# Nanobody variants against DivK

The target is the bacterial polar-differentiation response regulator DivK.

Target sequence: MAMPARILLVEHNPYNLELLSTLLEKEGYLTLGVTTLEAFDQALANAPIIHLALVDIDGFDRGIWLRCEALHARGIPLLVIAPGTSLAGRGESYRYGARGVLIKPLVTREVVTAIASLLEGSA

Starting nanobody, numbered sequentially along the chain: QVQLQESGGGLVQAGGSLRLSCAASGSTISGNHNGWYRQAPGKEREFVAAILRSGNTYYADSVKGRFTISRDNAKNTVYLQMNSLKPEDTAVYYCAVLETYGPTREYWGQGTQVTVSS

Modelled complex:
């Protein structure tokens, strides 16, 4: 077993954060979670090793995109989770450096597959 | 405000065993991720073992089957049992705690020297 990849989870709903954390840890990832833009900024300032970020934009104001841009500038692969069929959310995601967009409702296999693909491509 | 104190290092003959301890204060270890890393002179710090918030454990290939990470939540302490030690295991061993939620701070101990003689 190698060192687990570290995934930053950005999710405003603490219940959903715990569900995602549990899911990804079962798949062998180390998860780190923030529920606010302030905590997101602090996580980035602490400069921990992060191999991928999974960012649920639902529930945040447009300030989320500045933080996504900061992830991109650091070379951290970014997956965005967006509500419904929001075409605006998809366009904004790629503008701010997302490498993929997952549309709610989430399908467990799609989340896991997308993460694995990006970690493999980045390594 | 987590503080980590490693202990249990020392000199041991090849084939021997040591048990490292990492006592934490200022936060609980059970809600966070815990790990052991090591650094030999002139080399980069490398991963040894981790025990996640979930209790799942992970090991570097070089120590798999010989080392065991565990924790005692009541004592707020993480352990590394090192068996079948080799001269190549000689290093300073560091305990680390990584907060699961919030600012996700990473805390490190001061390190404990392990020396394996041939």
């Amino acid at each position: 077993m190698a060192m687990p990849a570290r995934i930053l989870l950005v999710e405003h709903n603490p219940y959903n954060l715990e569900l995602l954390s549990t899911l990804l840890e079962k798949e062998g990832y180390l998860t780190l979670g923030v529920t606010t833009l302030e905590a997101f900024d602090q996580a980035l300032a602490n400069a921990p090793i992060i191999h991928l970020a999974l960012v649920d934009i639902d529930g945040f104001d447009r300030g989320i995109w500045l933080r996504c841009e900061a992830l991109h500038a650091r070379g951290i692969p970014l997956l965005v989770i967006a509500p419904g069929t929001s075409l605006a959310g998809r366009g904004e995601s790629y503008r701010y450096g997302a490498r993929g967009v997952l549309i709610k409702p989430l399908v467990t296999r799609e989340v896991v597959t997308a993460i694995a693909s990006l970690l493999e491509g980045s390594a | 405000q987590v503080q980590l104190q490693e202990s249990g290092g020392g000199l041991v003959q090849a084939g021997g065993s040591l048990r490292l301890s990492c006592a934490a204060s200022g936060s609980t270890i059970s809600g966070n991720h815990n790990g052991w890393y090591r650094q030999a002179p002139g080399k980069e710090r490398e991963f040894v073992a981790a025990i996640l918030r979930s209790g799942n454990t992970y090991y570097a290939d070089s120590v798999k089957g010989r080392f065991t990470i565990s924790r005692d939540n009541a004592k707020n302490t993480v352990y590394l049992q090192m068996n079948s030690l080799k001269p190549e295991d000689t290093a300073v061993y560091y305990c680390a705690v990584l907060e699961t939620y919030g600012p996700t701070r990473e805390y490190w101990g001061q390190g404990t020297q392990v020396t394996v003689s041939s």

All structures and binding effects described here come from computational prediction, and none has been measured.

## CDR2 and the base of CDR3

The first variant puts asparagine in place of Ser54, a CDR2 residue that only grazes target Glu25. The modelled interaction gets much stronger, and this variant becomes the reference, the best design so far and the one on which further swaps are made. Asn54 hydrogen-bonds to the backbone of Glu25, and binder Leu52 gains a contact with target Pro4. The longer amide side chain probably reaches a backbone group that serine cannot.

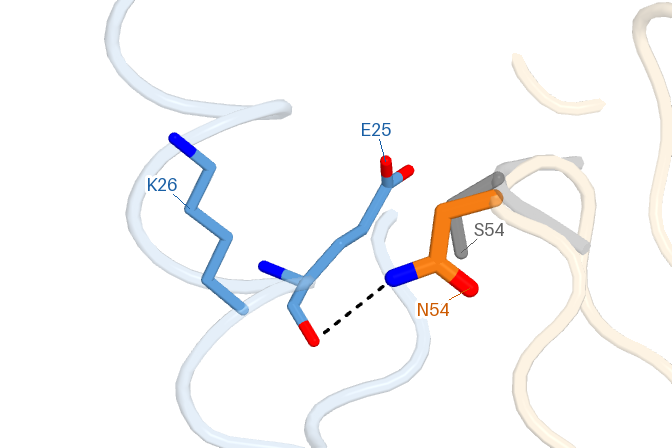
Asparagine (orange) in place of Ser54 (gray), with target Glu25 and Lys26 in blue. The close-ups each come from a single predicted structure, whose polar contacts are dashed; the description keeps to bonds found in a majority of the models.

Next come proline in place of Tyr58 in CDR2 and methionine in place of Leu98 in CDR3. Tyr58 lies against target Pro4 and Gly28 and hydrogen-bonds to the Gly28 backbone, while Leu98 rests on target Arg6, Leu30 and Leu32. Computed binding goes down sharply, and neither swap is kept. The complex cannot be modelled reliably, so the new contacts are unknown. Proline removes the aromatic ring and may distort its strand, but its effect cannot be separated from that of the methionine.

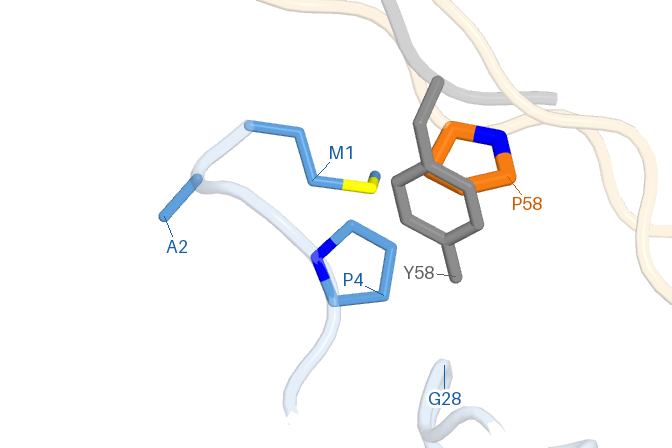
Proline in place of Tyr58, with target Met1, Ala2, Pro4 and Gly28.

Another variant has prolines in place of both Leu98 and Glu99 in CDR3. Leu98 touches target Arg6, Leu30 and Leu32, whereas Glu99 only brushes Leu32. The result is a large predicted loss, and the reference stands. No dependable binding mode emerges. Consecutive prolines restrict the backbone and remove its amide hydrogens, which could misshape the start of the loop.

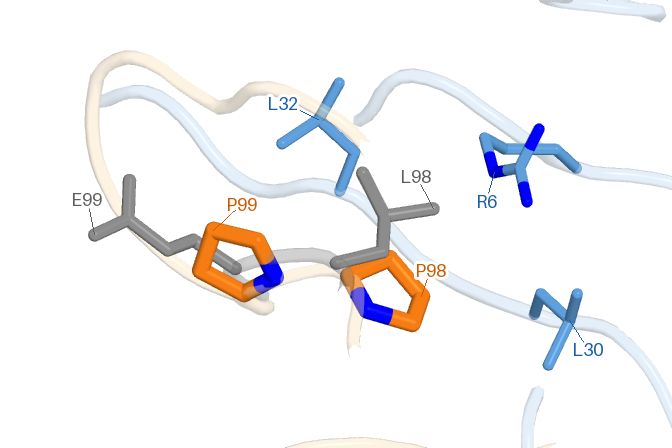
Prolines in place of Leu98 and Glu99, with target Arg6, Leu30 and Leu32.

## CDR3 along the target strand and helix

Farther along CDR3, proline in place of Thr100 is paired with arginine in place of Tyr101. Thr100 makes a backbone-to-backbone hydrogen bond with Gly33 in a target strand. Tyr101 touches Gly33 and target helix residue Leu17, and hydrogen-bonds to neighbouring Glu18. The pair is predicted to be advantageous, and both swaps enter the reference.

Pro100 keeps the backbone bond. Arg101 retains the contacts with Leu17 and Gly33, forms a salt bridge with Glu18 and adds a hydrogen bond to target Ser21. A positive charge plausibly suits this acidic helix face, and proline may steady the loop, though this variant does not isolate either contribution.

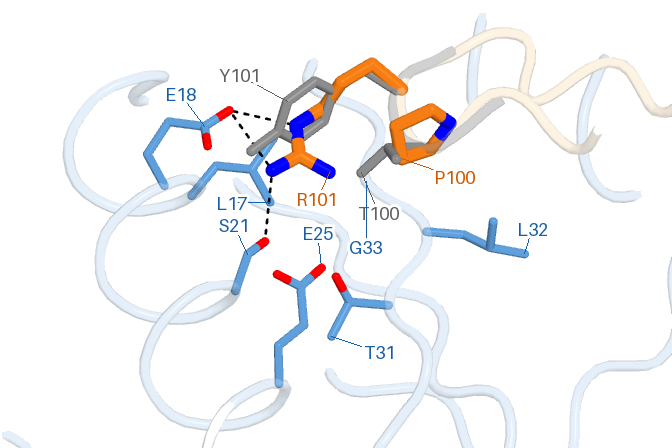
Proline in place of Thr100 and arginine in place of Tyr101, with target Leu17, Glu18, Ser21 and Gly33.

## CDR2 by the target's N-terminus, and the CDR3 tip

Histidine in place of Tyr59 alters a CDR2 residue in marginal contact with target Met1 and Ala2. Computed binding is essentially unchanged, and the reference keeps tyrosine. His59 has no consistent contact with the target, which suggests that this position contributes little to the interface.

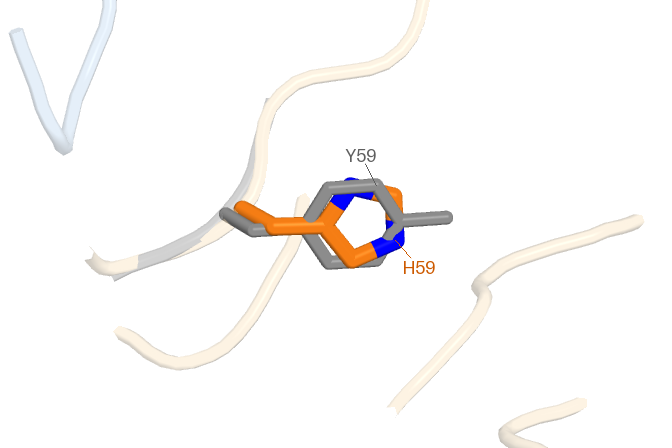
Histidine in place of Tyr59, with no target residue near enough to be drawn.

One position earlier, valine in place of Tyr58 replaces the side chain that meets target Pro4 and Gly28 and hydrogen-bonds to the Gly28 backbone. The modelled interaction gets weaker, so the swap is dropped. Val58 reaches only Pro4, probably because it is short and has no polar group.

Contacts also shift elsewhere. Binder Tyr37 meets target Met3, binder Leu52 meets Gly28, and binder Asn56 bonds to the target Glu25 backbone. In CDR3, Gly102 loses its backbone bond to target Gly33, and Pro103 leaves target Gln42.

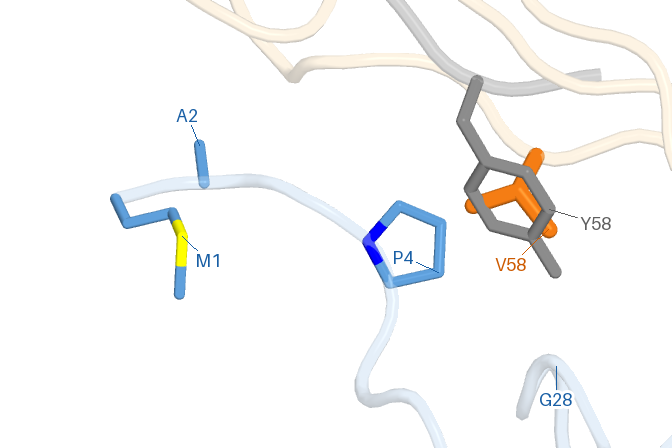
Valine in place of Tyr58, with target Met1, Ala2, Pro4 and Gly28.

Glutamine in place of Tyr58 is then combined with methionine in place of Thr104. The tyrosine engages target Pro4 and Gly28 as before, and Thr104 in CDR3 leans on target Leu32. The combination is predicted to be tolerated, with no clear gain, and is not carried forward.

Gln58 preserves the Pro4 contact and the hydrogen bond to Gly28, while Met104 spreads across target Leu8, Leu32, Gly33 and Ala43. Binder Ala50 gains contact with Pro4, and binder Asn54 and Asn56 make bonds to the target Glu25 backbone that the current reference lacks. The CDR3 contacts lost with valine are lost here too. Gains and losses may cancel, or each swap may be close to neutral.

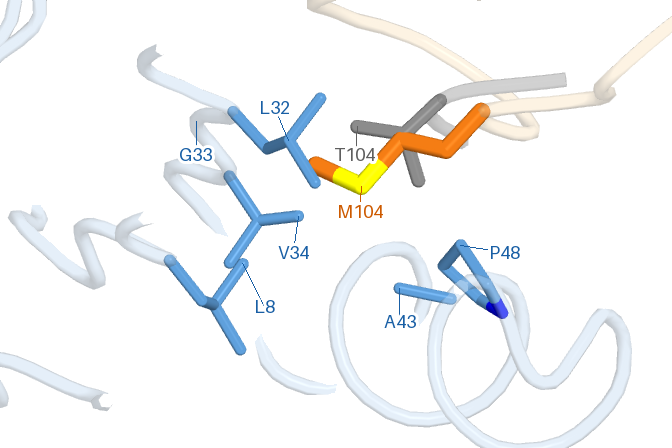
Methionine in place of Thr104, with target Leu8, Leu32, Gly33 and Ala43.

## The CDR3 backbone and charged side chains

Leucine in place of Gly102 adds a side chain where the binder backbone hydrogen-bonds to that of target Gly33. A large predicted loss follows, and glycine stays. The variant has no trustworthy placement on the target. The close approach of the two backbones may leave no room for leucine, or the loop may need glycine's freedom to turn.

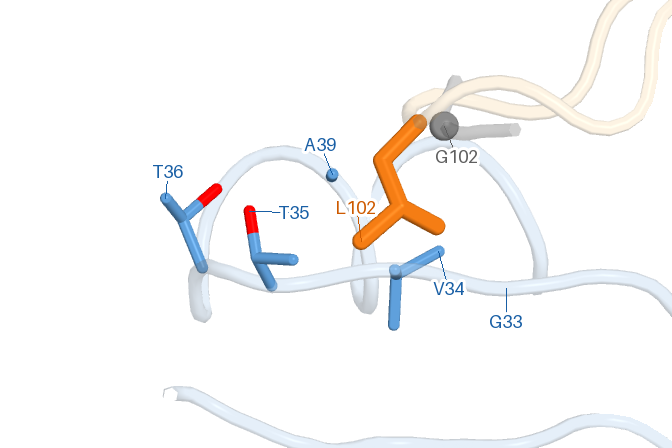
Leucine in place of Gly102, overlaid on the reference pose, with target Gly33, Val34, Thr35, Thr36 and Ala39.

The next swap is histidine in place of Arg101, which touches target Leu17 and Gly33, pairs with Glu18 and bonds to Ser21. Computed binding drops steeply, leaving the reference as it is. His101 still touches Leu17 and hydrogen-bonds to Glu18, but the salt bridge and the Ser21 and Gly33 contacts are gone. Being shorter and mostly uncharged, histidine is probably a poor substitute against this helix.

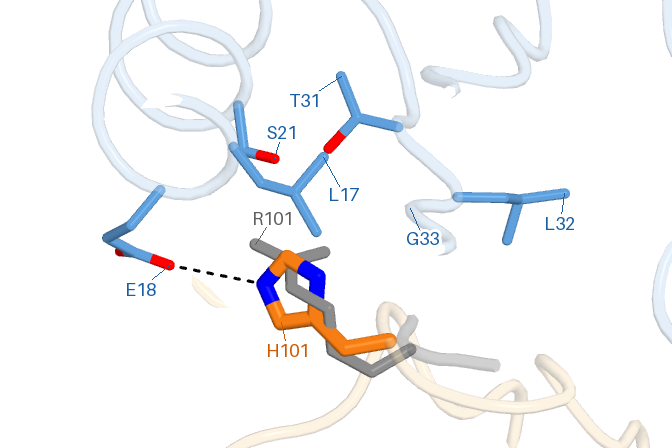
Histidine in place of Arg101, with target Leu17, Glu18, Ser21 and Gly33.

Near the end of CDR3, lysine in place of Glu106 changes the salt-bridge partner of target Arg6. This is predicted to be severely damaging and is not adopted. The model offers no reliable contacts to inspect, but the likely cause is that an attractive charge pair becomes a repulsive one.

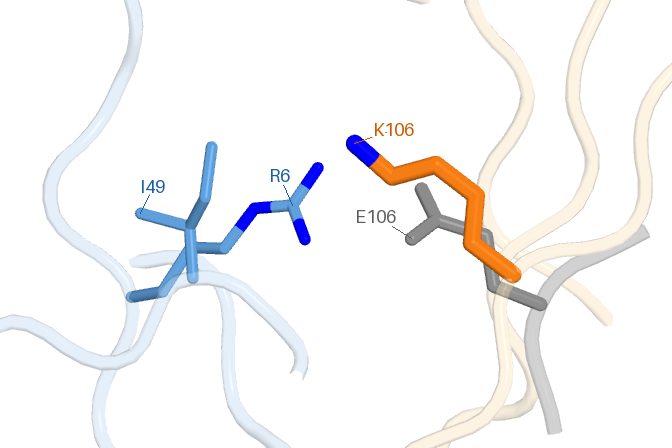
Lysine in place of Glu106, overlaid on the reference pose, with target Arg6 and Ile49.

## Around target Leu30 and Leu32

In CDR2, isoleucine goes in place of Leu52, which sits against target Pro4 and Leu30. Computed binding goes up, and this variant becomes the reference. Ile52 keeps the Leu30 contact and exchanges Pro4 for target Glu25. Since the two side chains have the same size and similar hydrophobicity, the predicted gain probably reflects shape, with branching nearer the backbone fitting this surface better.

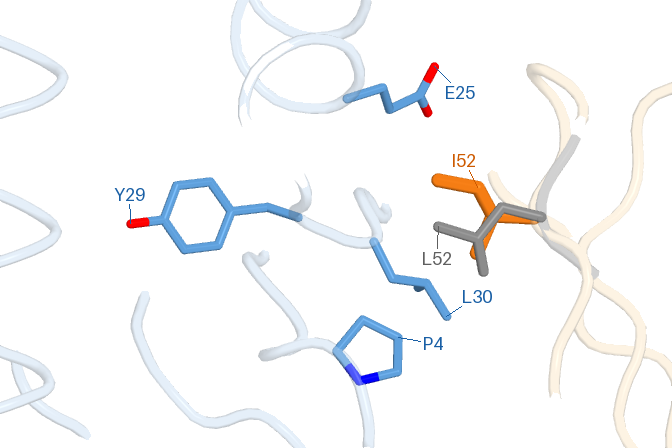
Isoleucine in place of Leu52, with target Pro4, Glu25, Tyr29 and Leu30.

Proline in place of Leu98 now appears alone, in a reference where the leucine covers target Leu30 and Leu32. The modelled interaction gets far weaker, and leucine is retained. Again the binder finds no convincing position. This swap therefore needs no second proline to cause a large predicted loss, perhaps because it both reduces hydrophobic contact and disturbs the backbone.

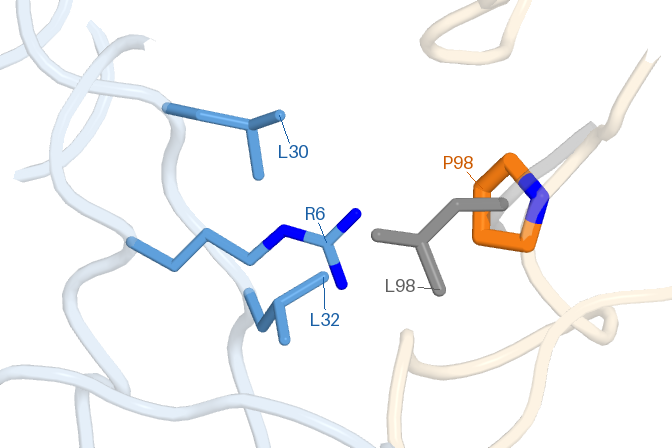
Proline in place of Leu98, overlaid on the reference pose, with target Arg6, Leu30 and Leu32.

A double variant carries tyrosine in place of Pro100 and tryptophan in place of Glu106. Pro100 bonds through its backbone to target Gly33, and Glu106 pairs with target Arg6. Together the swaps bring a heavy predicted loss, and both are discarded. The bound arrangement is too uncertain to interpret. Tryptophan cannot form the salt bridge, and tyrosine may loosen or crowd the loop, so either could be responsible.

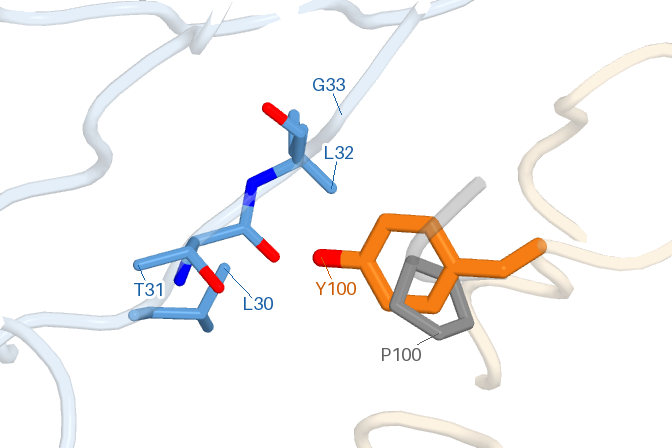
Tyrosine in place of Pro100, overlaid on the reference pose, with target Leu30, Thr31, Leu32 and Gly33.

## CDR3 at the helix and CDR1 at the strand

Serine in place of Arg101 revisits the residue that spans target Leu17, Glu18, Ser21 and Gly33. Computed binding goes down, and arginine remains. Ser101 touches only Gly33 and appears too short to reach the helix. The contacts do not explain why it fares less badly than histidine.

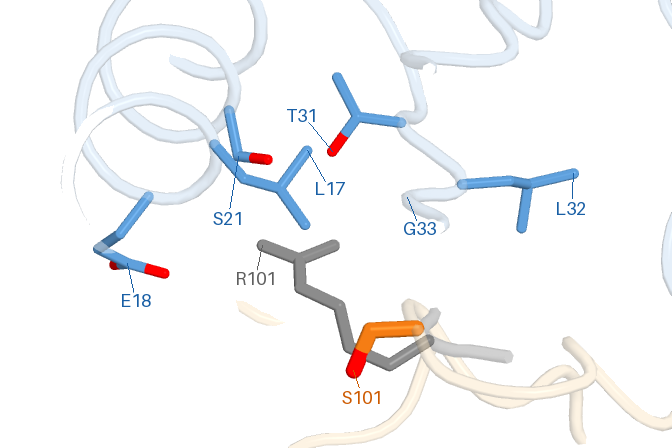
Serine in place of Arg101, with target Leu17, Glu18, Ser21 and Gly33.

In CDR1, aspartate takes the place of His33, which lies on target Leu30 and hydrogen-bonds to the backbone of target Thr31. The swap is predicted to be highly damaging and is left out. No well-defined complex is obtained. Aspartate lacks the ring that covers Leu30 and may be unable to reproduce the hydrogen bond.

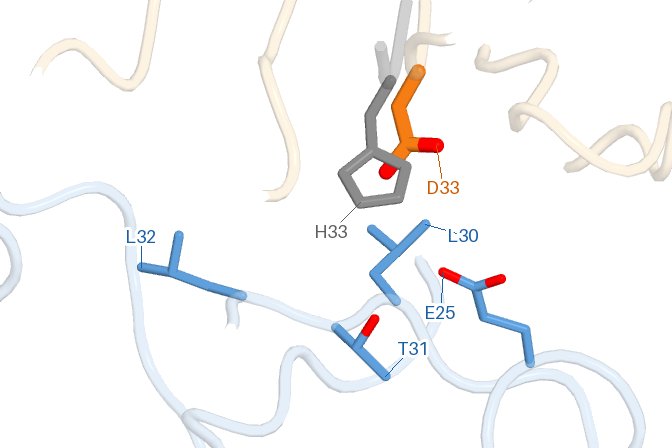
Aspartate in place of His33, with target Glu25, Leu30, Thr31 and Leu32.

Phenylalanine in place of Tyr59 comes together with isoleucine in place of Arg101. Tyr59 just skims target Ala2, while Arg101 has polar links to target Glu18 and Ser21 and rests against Leu17 and Gly33. The modelled interaction weakens, and the reference is unchanged. Phe59 remains at the fringe by Ala2, and Ile101 keeps only Leu17. The lost arginine contacts are the likelier cause, although the pair alone cannot establish that.

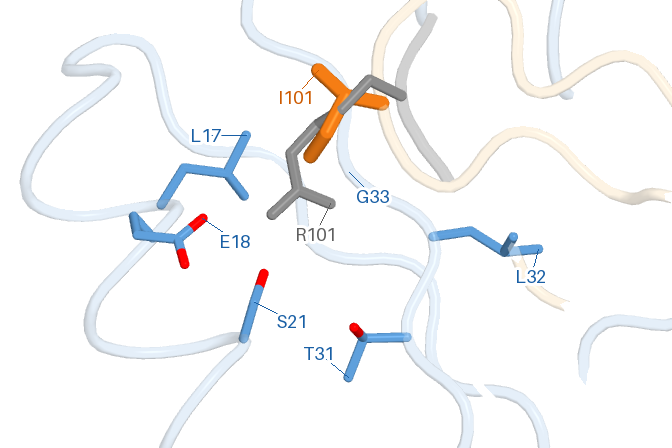
Isoleucine in place of Arg101, with target Leu17, Glu18, Ser21 and Gly33.

Isoleucine in place of His33 brings a hydrophobic side chain to the position that contacts target Leu30 and the Thr31 backbone. Computed binding falls a long way, so histidine is kept. The prediction does not settle on a bound geometry. With both aspartate and isoleucine disfavoured, the site seems to need histidine's combination of a flat ring and hydrogen bonding.

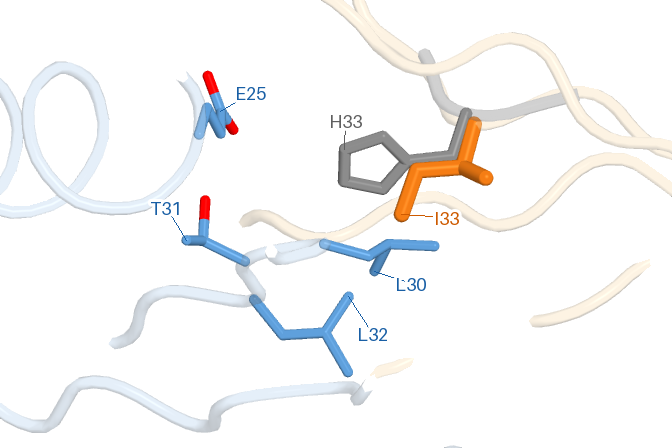
Isoleucine in place of His33, overlaid on the reference pose, with target Glu25, Leu30, Thr31 and Leu32.

Isoleucine in place of Arg101 is also tried by itself, at the position that meets target Leu17, Glu18, Ser21 and Gly33. It gives a predicted loss and is not taken up. Ile101 again touches only Leu17, and the outcome resembles that of the pair with Phe59, so this swap is enough to account for that result. Hydrophobic contact apparently cannot replace arginine's reach and charge.

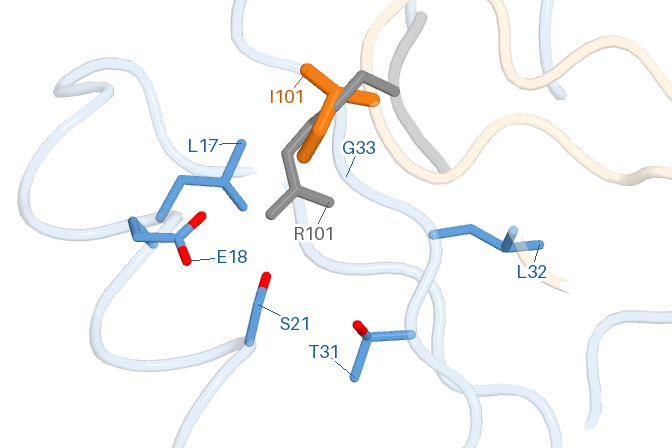
Isoleucine in place of Arg101 as a single swap, with target Leu17, Glu18, Ser21 and Gly33.

## The whole interface

The best design overall carries Ile52, Asn54, Pro100 and Arg101. Its predicted binding is far stronger than that of the starting nanobody, and its interface is modelled with confidence.

Final sequence: QVQLQESGGGLVQAGGSLRLSCAASGSTISGNHNGWYRQAPGKEREFVAAIIRNGNTYYADSVKGRFTISRDNAKNTVYLQMNSLKPEDTAVYYCAVLEPRGPTREYWGQGTQVTVSS

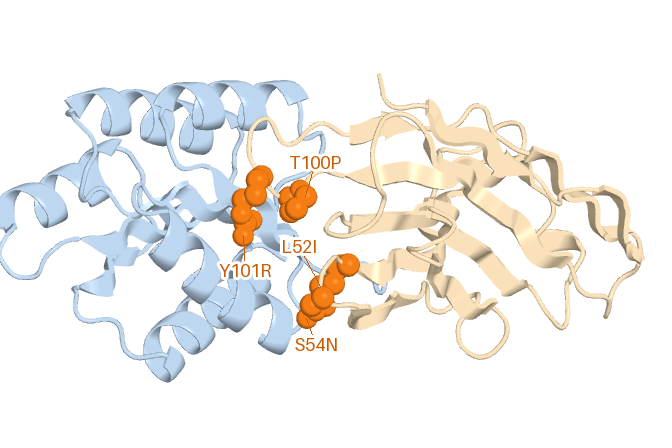
The final complex, with the target in pale blue, the binder in pale orange and the side chains that differ from the start as orange spheres.

The predictions favor a binder whose CDR3 backbone lies along the DivK strand, with Pro100 and Gly102 hydrogen-bonded to target Gly33. Around this pairing they favor complementary charges: a long, positive side chain at binder position 101 for target Glu18 and Ser21, and an acidic one at 106 for target Arg6. Binder Arg53, which is never varied, also forms salt bridges with target Glu18 and Glu25.

The hydrophobic patch at target Leu30 and Leu32 is best served, among the residues tried, by binder Ile52, Leu98 and His33, the last also bonding to the target backbone. Binder position 58 appears to need a side chain long enough to reach both target Pro4 and Gly28. Asparagine is favored at 54, although in the final model it is binder Asn56 that bonds to the Glu25 backbone. Position 59 seems permissive.

The swaps to avoid, according to the predictions, are proline at 98, bulk at 102, a positive charge at 106, a short hydrophobic residue at 58, shorter neutral residues at 101, and acidic or aliphatic replacements for His33.